An asparagine in a surface loop sits at the centre of this site on bacterial pyroglutamyl-peptidase I, with hydrophobic strand residues and several charged side chains nearby. The binder is a 69-residue minibinder. All structures and effects on binding described here come from computational prediction, and none has been measured in the laboratory.

Target sequence: MKILVSAFEPFGKELINPALEILKLLPDQILNQQVIKLKIPTVRYKSVEAIIEAIERHRPDVVLGLGQAGGRLDITIERIGINVDDYGIEDNEHNMPTDEKIEKHGPDAYFVNLPIKDMMHKLRDEGIASSISNTAGTFVCNHVIYSIRHYCESKQLSIHSGFIHVPYLPEQVIDKPSFPSMPLETMVKAIILAIETIIEKESDMIAS

Starting binder sequence: GRRRPLSPFEALNLFDPDADLGSPETQEAEAALREALERARRSGDPVAELMQRVFDQILQEALAQQAKR

Here is the predicted structure of the unmutated complex.
Amino acid sequence: MKILVSAFEPFGKELINPALEILKLLPDQILNQQVIKLKIPTVRYKSVEAIIEAIERHRPDVVLGLGQAGGRLDITIERIGINVDDYGIEDNEHNMPTDEKIEKHGPDAYFVNLPIKDMMHKLRDEGIASSISNTAGTFVCNHVIYSIRHYCESKQLSIHSGFIHVPYLPEQVIDKPSFPSMPLETMVKAIILAIETIIEKESDMIAS
Amino acid sequence: GRRRPLSPFEALNLFDPDADLGSPETQEAEAALREALERARRSGDPVAELMQRVFDQILQEALAQQAKR
Repeated sequence: MKILVSAFEPFGKELINPALEILKLLPDQILNQQVIKLKIPTVRYKSVEAIIEAIERHRPDVVLGLGQAGGRLDITIERIGINVDDYGIEDNEHNMPTDEKIEKHGPDAYFVNLPIKDMMHKLRDEGIASSISNTAGTFVCNHVIYSIRHYCESKQLSIHSGFIHVPYLPEQVIDKPSFPSMPLETMVKAIILAIETIIEKESDMIAS
Repeated sequence: GRRRPLSPFEALNLFDPDADLGSPETQEAEAALREALERARRSGDPVAELMQRVFDQILQEALAQQAKR
């Protein structure tokens, strides 16, 4: 099994992105399965292009995106991507589409096809705050969720894909009183546990 | 604050489709979400109709899962 894990580069006023800092610390193997790491630009379309290029090169079984959700208290596992770009801020190349479909002829939404409930329960059982999110918003992260599912469905690829949002690191909130944060080590453990859950669920299907 | 009405995105994240859909708490969250969607439609928010269809899909999936239990 090959797991492609992507993380967005820093954007907005932040000099770091907790998702990228997590990615740098992930091991190259989890439960003897290969982990392939990919930094992606926080840019409309180019984010997806980078992931698709890596899918074609590596032929992964799992594609997991990681992104920053400043202000969130816990690890949030995304349920769904929706067919709209409606940016509230500019991306890193100054794109700011409003109410534009990601796929003109695509469906309204795609559910992710990861075991998101099992992932959340595993994190909670290990003492890590986690929840399932019903919306990734309408910025680059949602664009990736929707577009990767659309690509996999349109190409009839047997790829499991999804997305996890992580809160700020403590160093990002020093000047943001009362903003929540989570230690890097806790978040790295969380993503490893989430990936282990994905691997175990796929291994059970193979045994039949 | 709470004096400001919830957006459809805020209301959608308060709705737990994996909970008991018949519980008072879940029914209150669903009602708040439907009200937020209606406000967005009346104000001409271009995303409102998509969000309504997204909510319908989430609810239909939740009802189907509940029926299997």

That asparagine is the target's N134. The binder's first helix and the loop after it lie along N134, T135 and T138, and the same binder loop reaches the target's R79 and K117. The binder's third helix crosses a patch formed by I80, I82, V84 and F111, with the acidic D99 and D108 alongside. Each variant is built on the working design, the best one so far, and compared with it.

The first variant combines D18→P in the binder's loop with V47→I in its third helix, and predicted affinity decreases sharply. D18 forms salt bridges with the target's R79 and K117, whereas proline has no charge and keeps no stable contact. The binder's D16 picks up R79, but nothing takes over at K117. Position 47 only grazes the target with either side chain, so the lost charge pairing is the likelier cause, although the mutations are not separated.

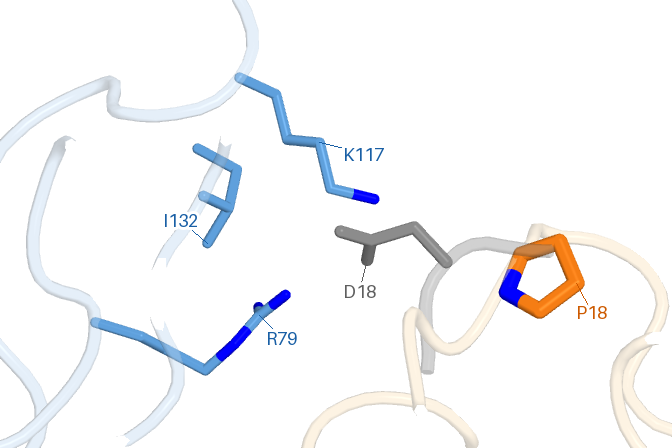
D18→P beside R79, K117 and I132, with the old side chain in gray, the new one in orange and target residues in blue. Dashes in these pictures mark polar contacts in a single prediction; the description keeps to bonds found in a majority of the models.

L12→N, in the first helix, is predicted to weaken binding. Leucine rests against the target's N134 and hydrogen-bonds to it through its own backbone. Asparagine retains these interactions and adds a hydrogen bond to the N134 backbone. The new bond may not repay the cost of stripping water from a polar amide, and asparagine is also a poorer helix former.

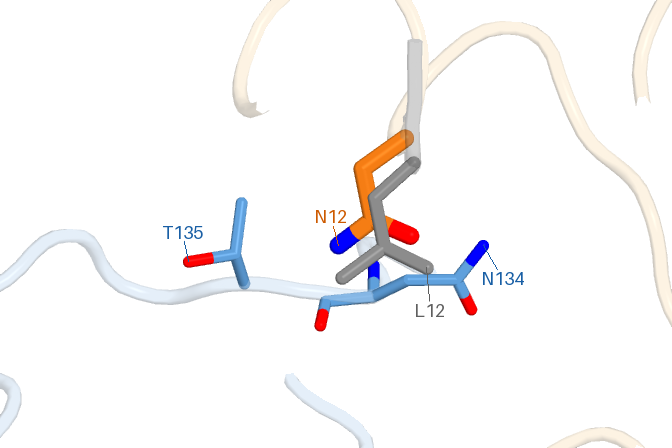
L12→N with the target's N134 and T135.

With L50→F in the third helix, predicted affinity decreases by a large margin. Leucine lies against the target's V84 and D108, and phenylalanine extends that reach to I82 and N83. Further along the helix, however, the binder's Q57 loses its contact with F111. The rigid ring may be too bulky to let the helix settle on the target.

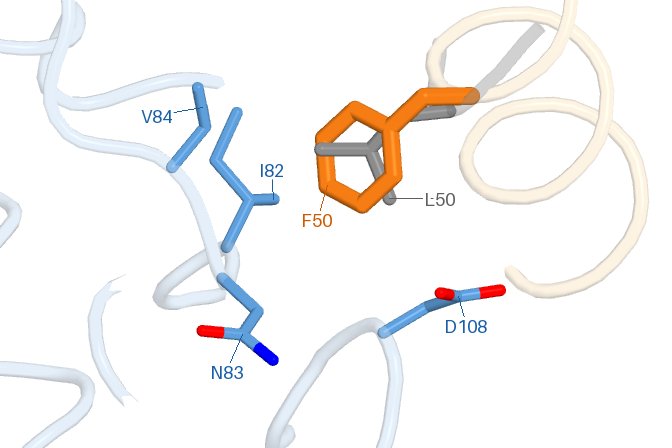
L50→F among the target's I82, N83, V84 and D108.

M51→S and R53→K, both in the third helix, are together predicted to weaken binding greatly. M51 just brushes the target's I82, and serine makes no lasting contact. Lysine preserves the salt bridge from position 53 to the target's D108 but lacks the close packing of arginine's broad, flat tip. Both mutations remove side-chain surface, and either could be responsible.

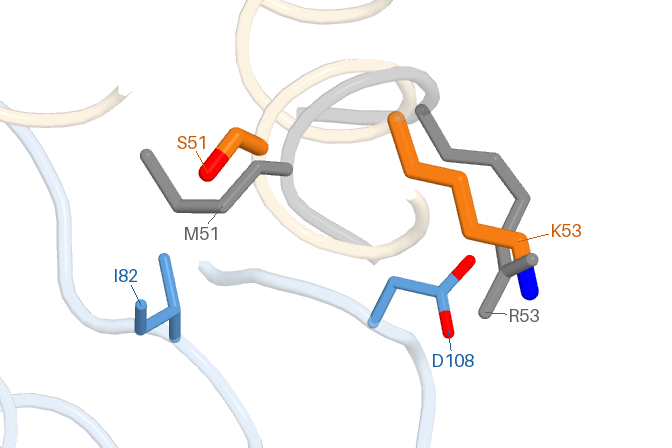
R53→K and M51→S with the target's I82 and D108.

Pairing L12→A with R69→M, at the binder's C-terminus, leaves predicted affinity about the same. Alanine keeps the backbone hydrogen bond to N134 but gives up leucine's side-chain contact. Methionine removes a positive charge from near the target's K117 and forms no steady contact itself. Elsewhere, the binder's F9 gains contact with G137, and its V47 with V84. A loss and a gain may cancel, or neither mutation may matter much. The pair is not kept.

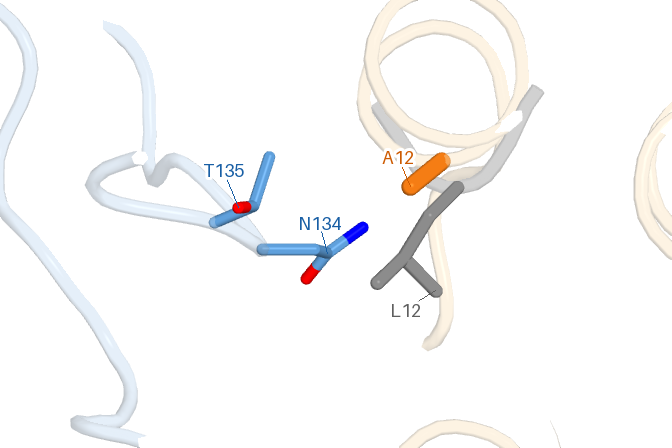
L12→A next to the target's N134 and T135.

Predicted affinity decreases when M51→G is made alone. The faint contact with I82 disappears, and the first helix shifts its contacts: F9 trades the target's T135 for V84, and L12 stops leaning on N134 as N13 begins to. Since serine here also accompanies a loss, methionine may support the binder's own structure, which glycine's flexibility would further undermine.

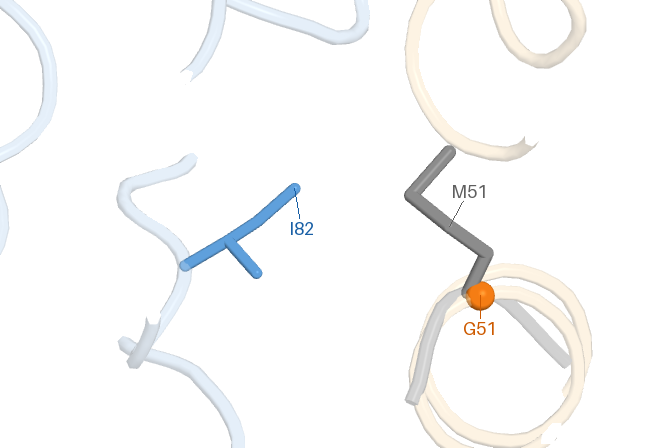
M51→G near the target's I82.

F15→W, in the loop after the first helix, is predicted to strengthen binding. Either residue hydrogen-bonds to the target's N134 through its backbone, and tryptophan adds no direct contact. The binder's nearby P17 moves from R79 to N134. The larger ring might brace the loop, but the contacts do not explain the gain. This variant becomes the working design, and W15 is carried forward.

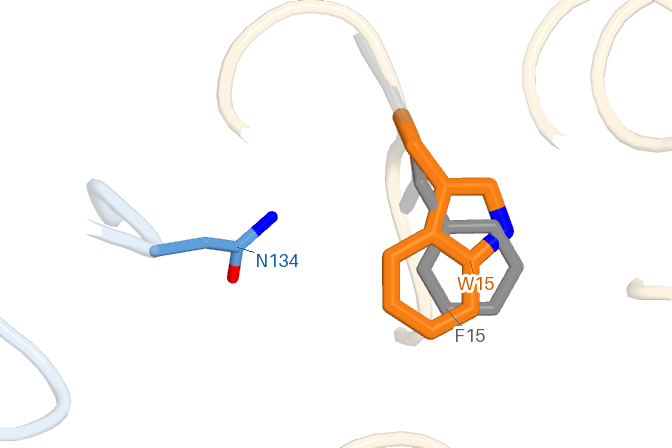
F15→W alongside the target's N134.

Shortening a third-helix side chain with I58→V decreases predicted affinity. Isoleucine touches the target's R79, I80 and F111. Valine, one carbon smaller, still meets R79 and F111 but falls short of I80. This suggests that the hydrophobic patch needs isoleucine's full length to fill it.

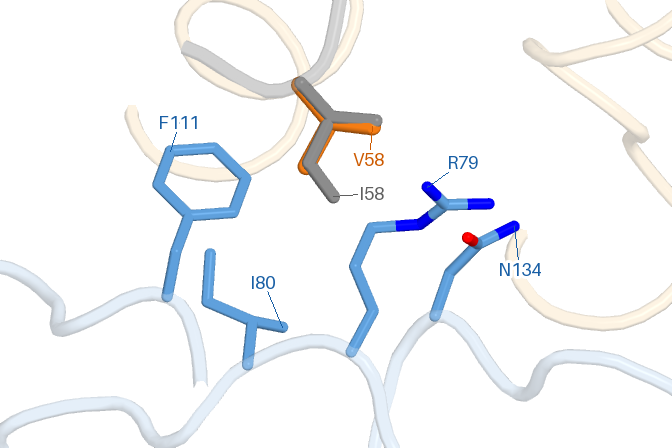
I58→V with the target's R79, I80, F111 and N134.

For P17→L in the loop together with V47→R in the third helix, predicted affinity decreases steeply. Leucine at 17 lies against R79, where proline lies against N134. Arginine at 47 turns marginal contacts with V84, D86 and D99 into a salt bridge with the target's D86. Removing proline may loosen the loop that carries W15 and D18, or arginine may crowd its surroundings. Whichever is responsible, the new salt bridge does not rescue the pair.

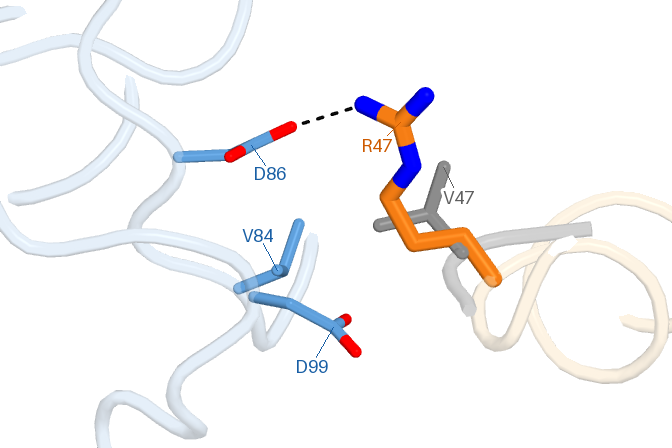
V47→R near the target's V84, D86 and D99.

A variant carrying N13→F in the first helix and L50→M in the third is predicted to weaken binding. In the working design, N13 hydrogen-bonds to the target's S133 and to the backbone of N134 and T135. Phenylalanine spreads over R72, T76, S133 and T135 but cannot supply those bonds. Methionine at 50 keeps leucine's partners, V84 and D108, so suspicion falls mainly on position 13.

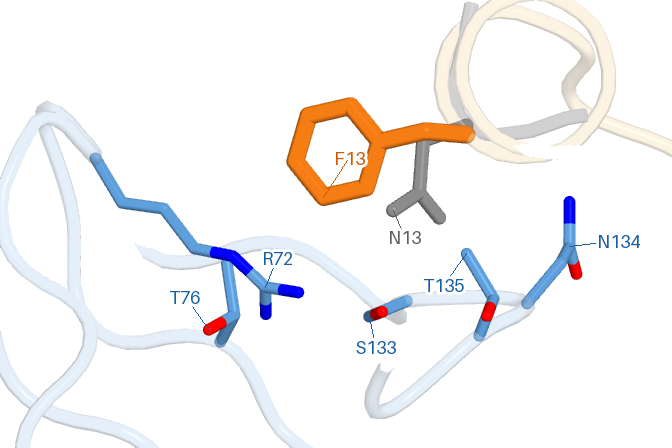
N13→F with the target's R72, T76, S133, N134 and T135.

N13→W on its own decreases predicted affinity. Tryptophan lies against R72, T76 and S133, while the hydrogen bonds and the contact with T135 are lost. With no second mutation involved, this supports the inference that the target's loop needs a polar partner here more than it needs added nonpolar surface.

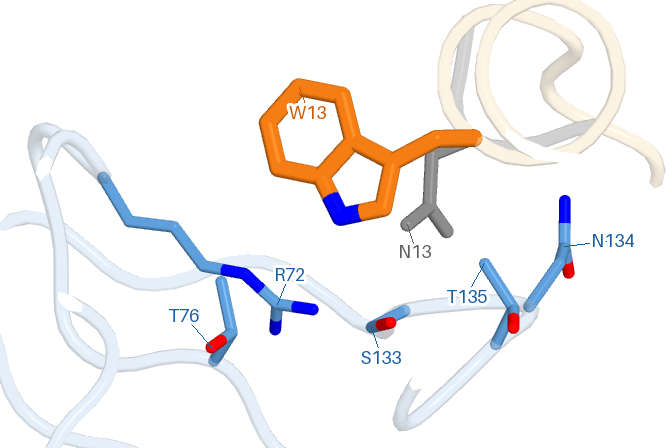
N13→W with the target's R72, T76, S133, N134 and T135.

Introducing a negative charge with L12→E is predicted to weaken binding. Glutamate still touches the target's N134, but it loses the backbone hydrogen bond and the contact that leucine now makes with T135. The binder's V47 and L50 gain contacts with V84 and I82, respectively, without making up the difference. Taken with asparagine and alanine, this suggests that position 12 tolerates nonpolar side chains better than polar ones.

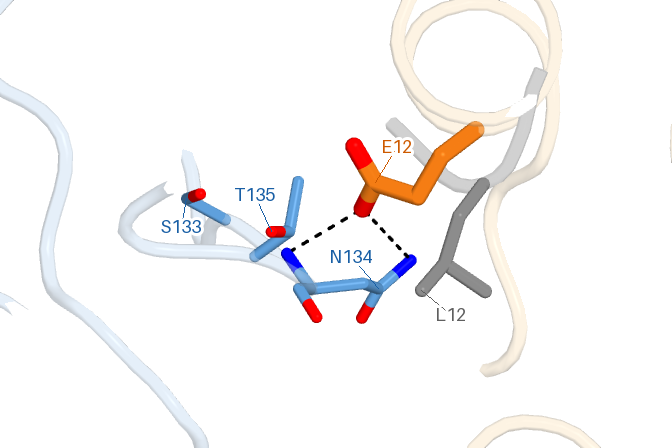
L12→E beside the target's S133, N134 and T135.

Predicted affinity decreases with R53→Y in the third helix. Tyrosine stays against the target's D108 but, being neutral, cannot form the salt bridge. Meanwhile L50 gains contact with I82, and P17 leaves N134. Lysine offers the charge without the packing and tyrosine the packing without the charge, so arginine may suit D108 by offering both, though lysine is only seen alongside another mutation.

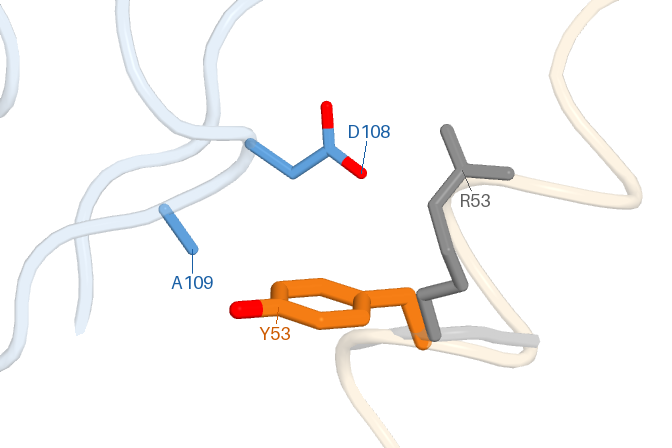
R53→Y with the target's D108 and A109.

V47→H makes no appreciable difference to predicted affinity. Histidine settles against the target's D86 and hydrogen-bonds to it, where valine is scarcely in contact, and the binder's P17 again leaves N134. A hydrogen bond at the rim of the interface may be worth little more than the bonds to water it replaces. The working design keeps valine.

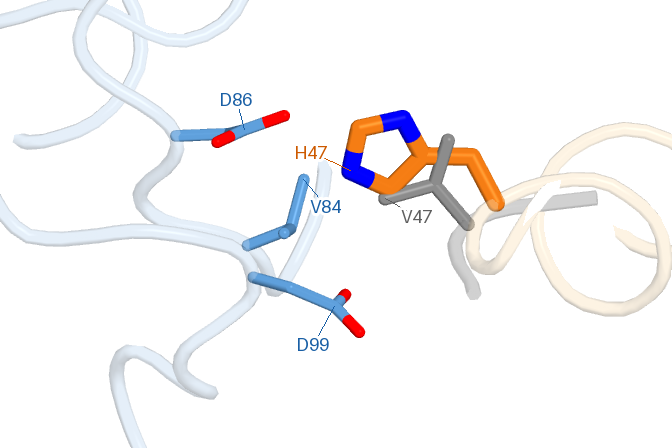
V47→H near the target's V84, D86 and D99.

After F9→M in the first helix, predicted affinity is essentially unchanged. Methionine covers the target's T135 and T138, as phenylalanine does, and also reaches G137. This surface appears to accept a sizeable hydrophobic side chain whether or not it is aromatic. F9 stays in the working design.

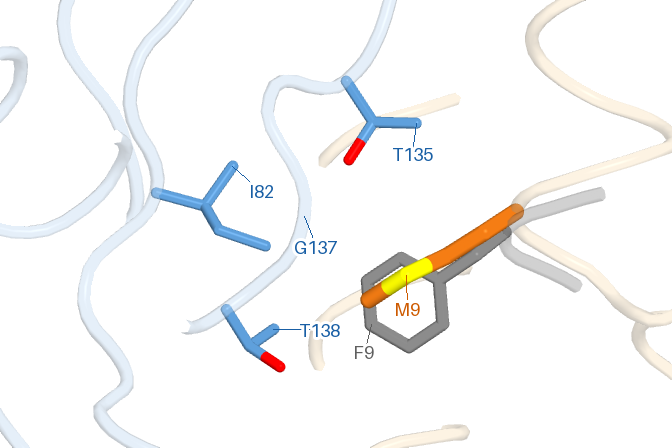
F9→M with the target's I82, T135, G137 and T138.

When N13→Q in the first helix is combined with E61→R in the third, predicted affinity increases. Glutamine retains the amide group, and with it the hydrogen bonds to S133 and to the backbone of N134 and T135. Its longer side chain also fits snugly against S133. Position 61 touches the target's F111 before and after, and arginine may suit that aromatic ring better than glutamate does. Neither mutation is tested alone, so the gain belongs to the pair, and both are kept.

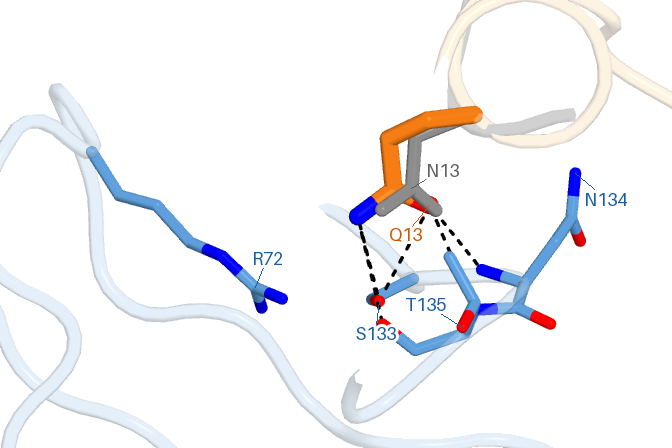
N13→Q with the target's R72, S133, N134 and T135.

This variant is the best design overall. It differs from the start by N13→Q, F15→W and E61→R, has a higher predicted affinity, and its interface is modelled with confidence.

Final binder sequence: GRRRPLSPFEALQLWDPDADLGSPETQEAEAALREALERARRSGDPVAELMQRVFDQILQRALAQQAKR

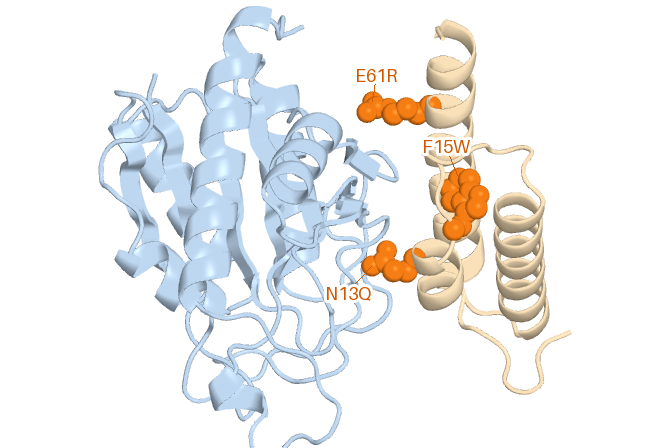
The whole final complex, with the target in pale blue, the binder in pale orange and the side chains that differ from the start as orange spheres.

Along the target's loop from S133 to T138, the predictions favor a binder that supplies hydrogen bonds framed by nonpolar side chains. That means an amide at binder position 13, with glutamine in the best design, and backbone bonds to N134 from positions 12 and 15. Position 12 does best when nonpolar, position 15 prefers tryptophan to phenylalanine, and position 9 accepts phenylalanine or methionine. In the binder's loop, P17 and an acidic D18 facing R79 and K117 are worth keeping, though the evidence for each comes from paired mutations.

On the third helix, the predictions favor close fit: leucine at 50 against V84, methionine retained at 51, arginine at 53 against D108, and isoleucine at 58 reaching I80. V54 covers I82, while Q57 and R61 lie against F111. They disfavor aromatic rings at 13, 50 and 53, asparagine or glutamate at 12, glycine at 51 and a shorter side chain at 58. Reaching from position 47 to the target's D86 brings no predicted benefit in these variants.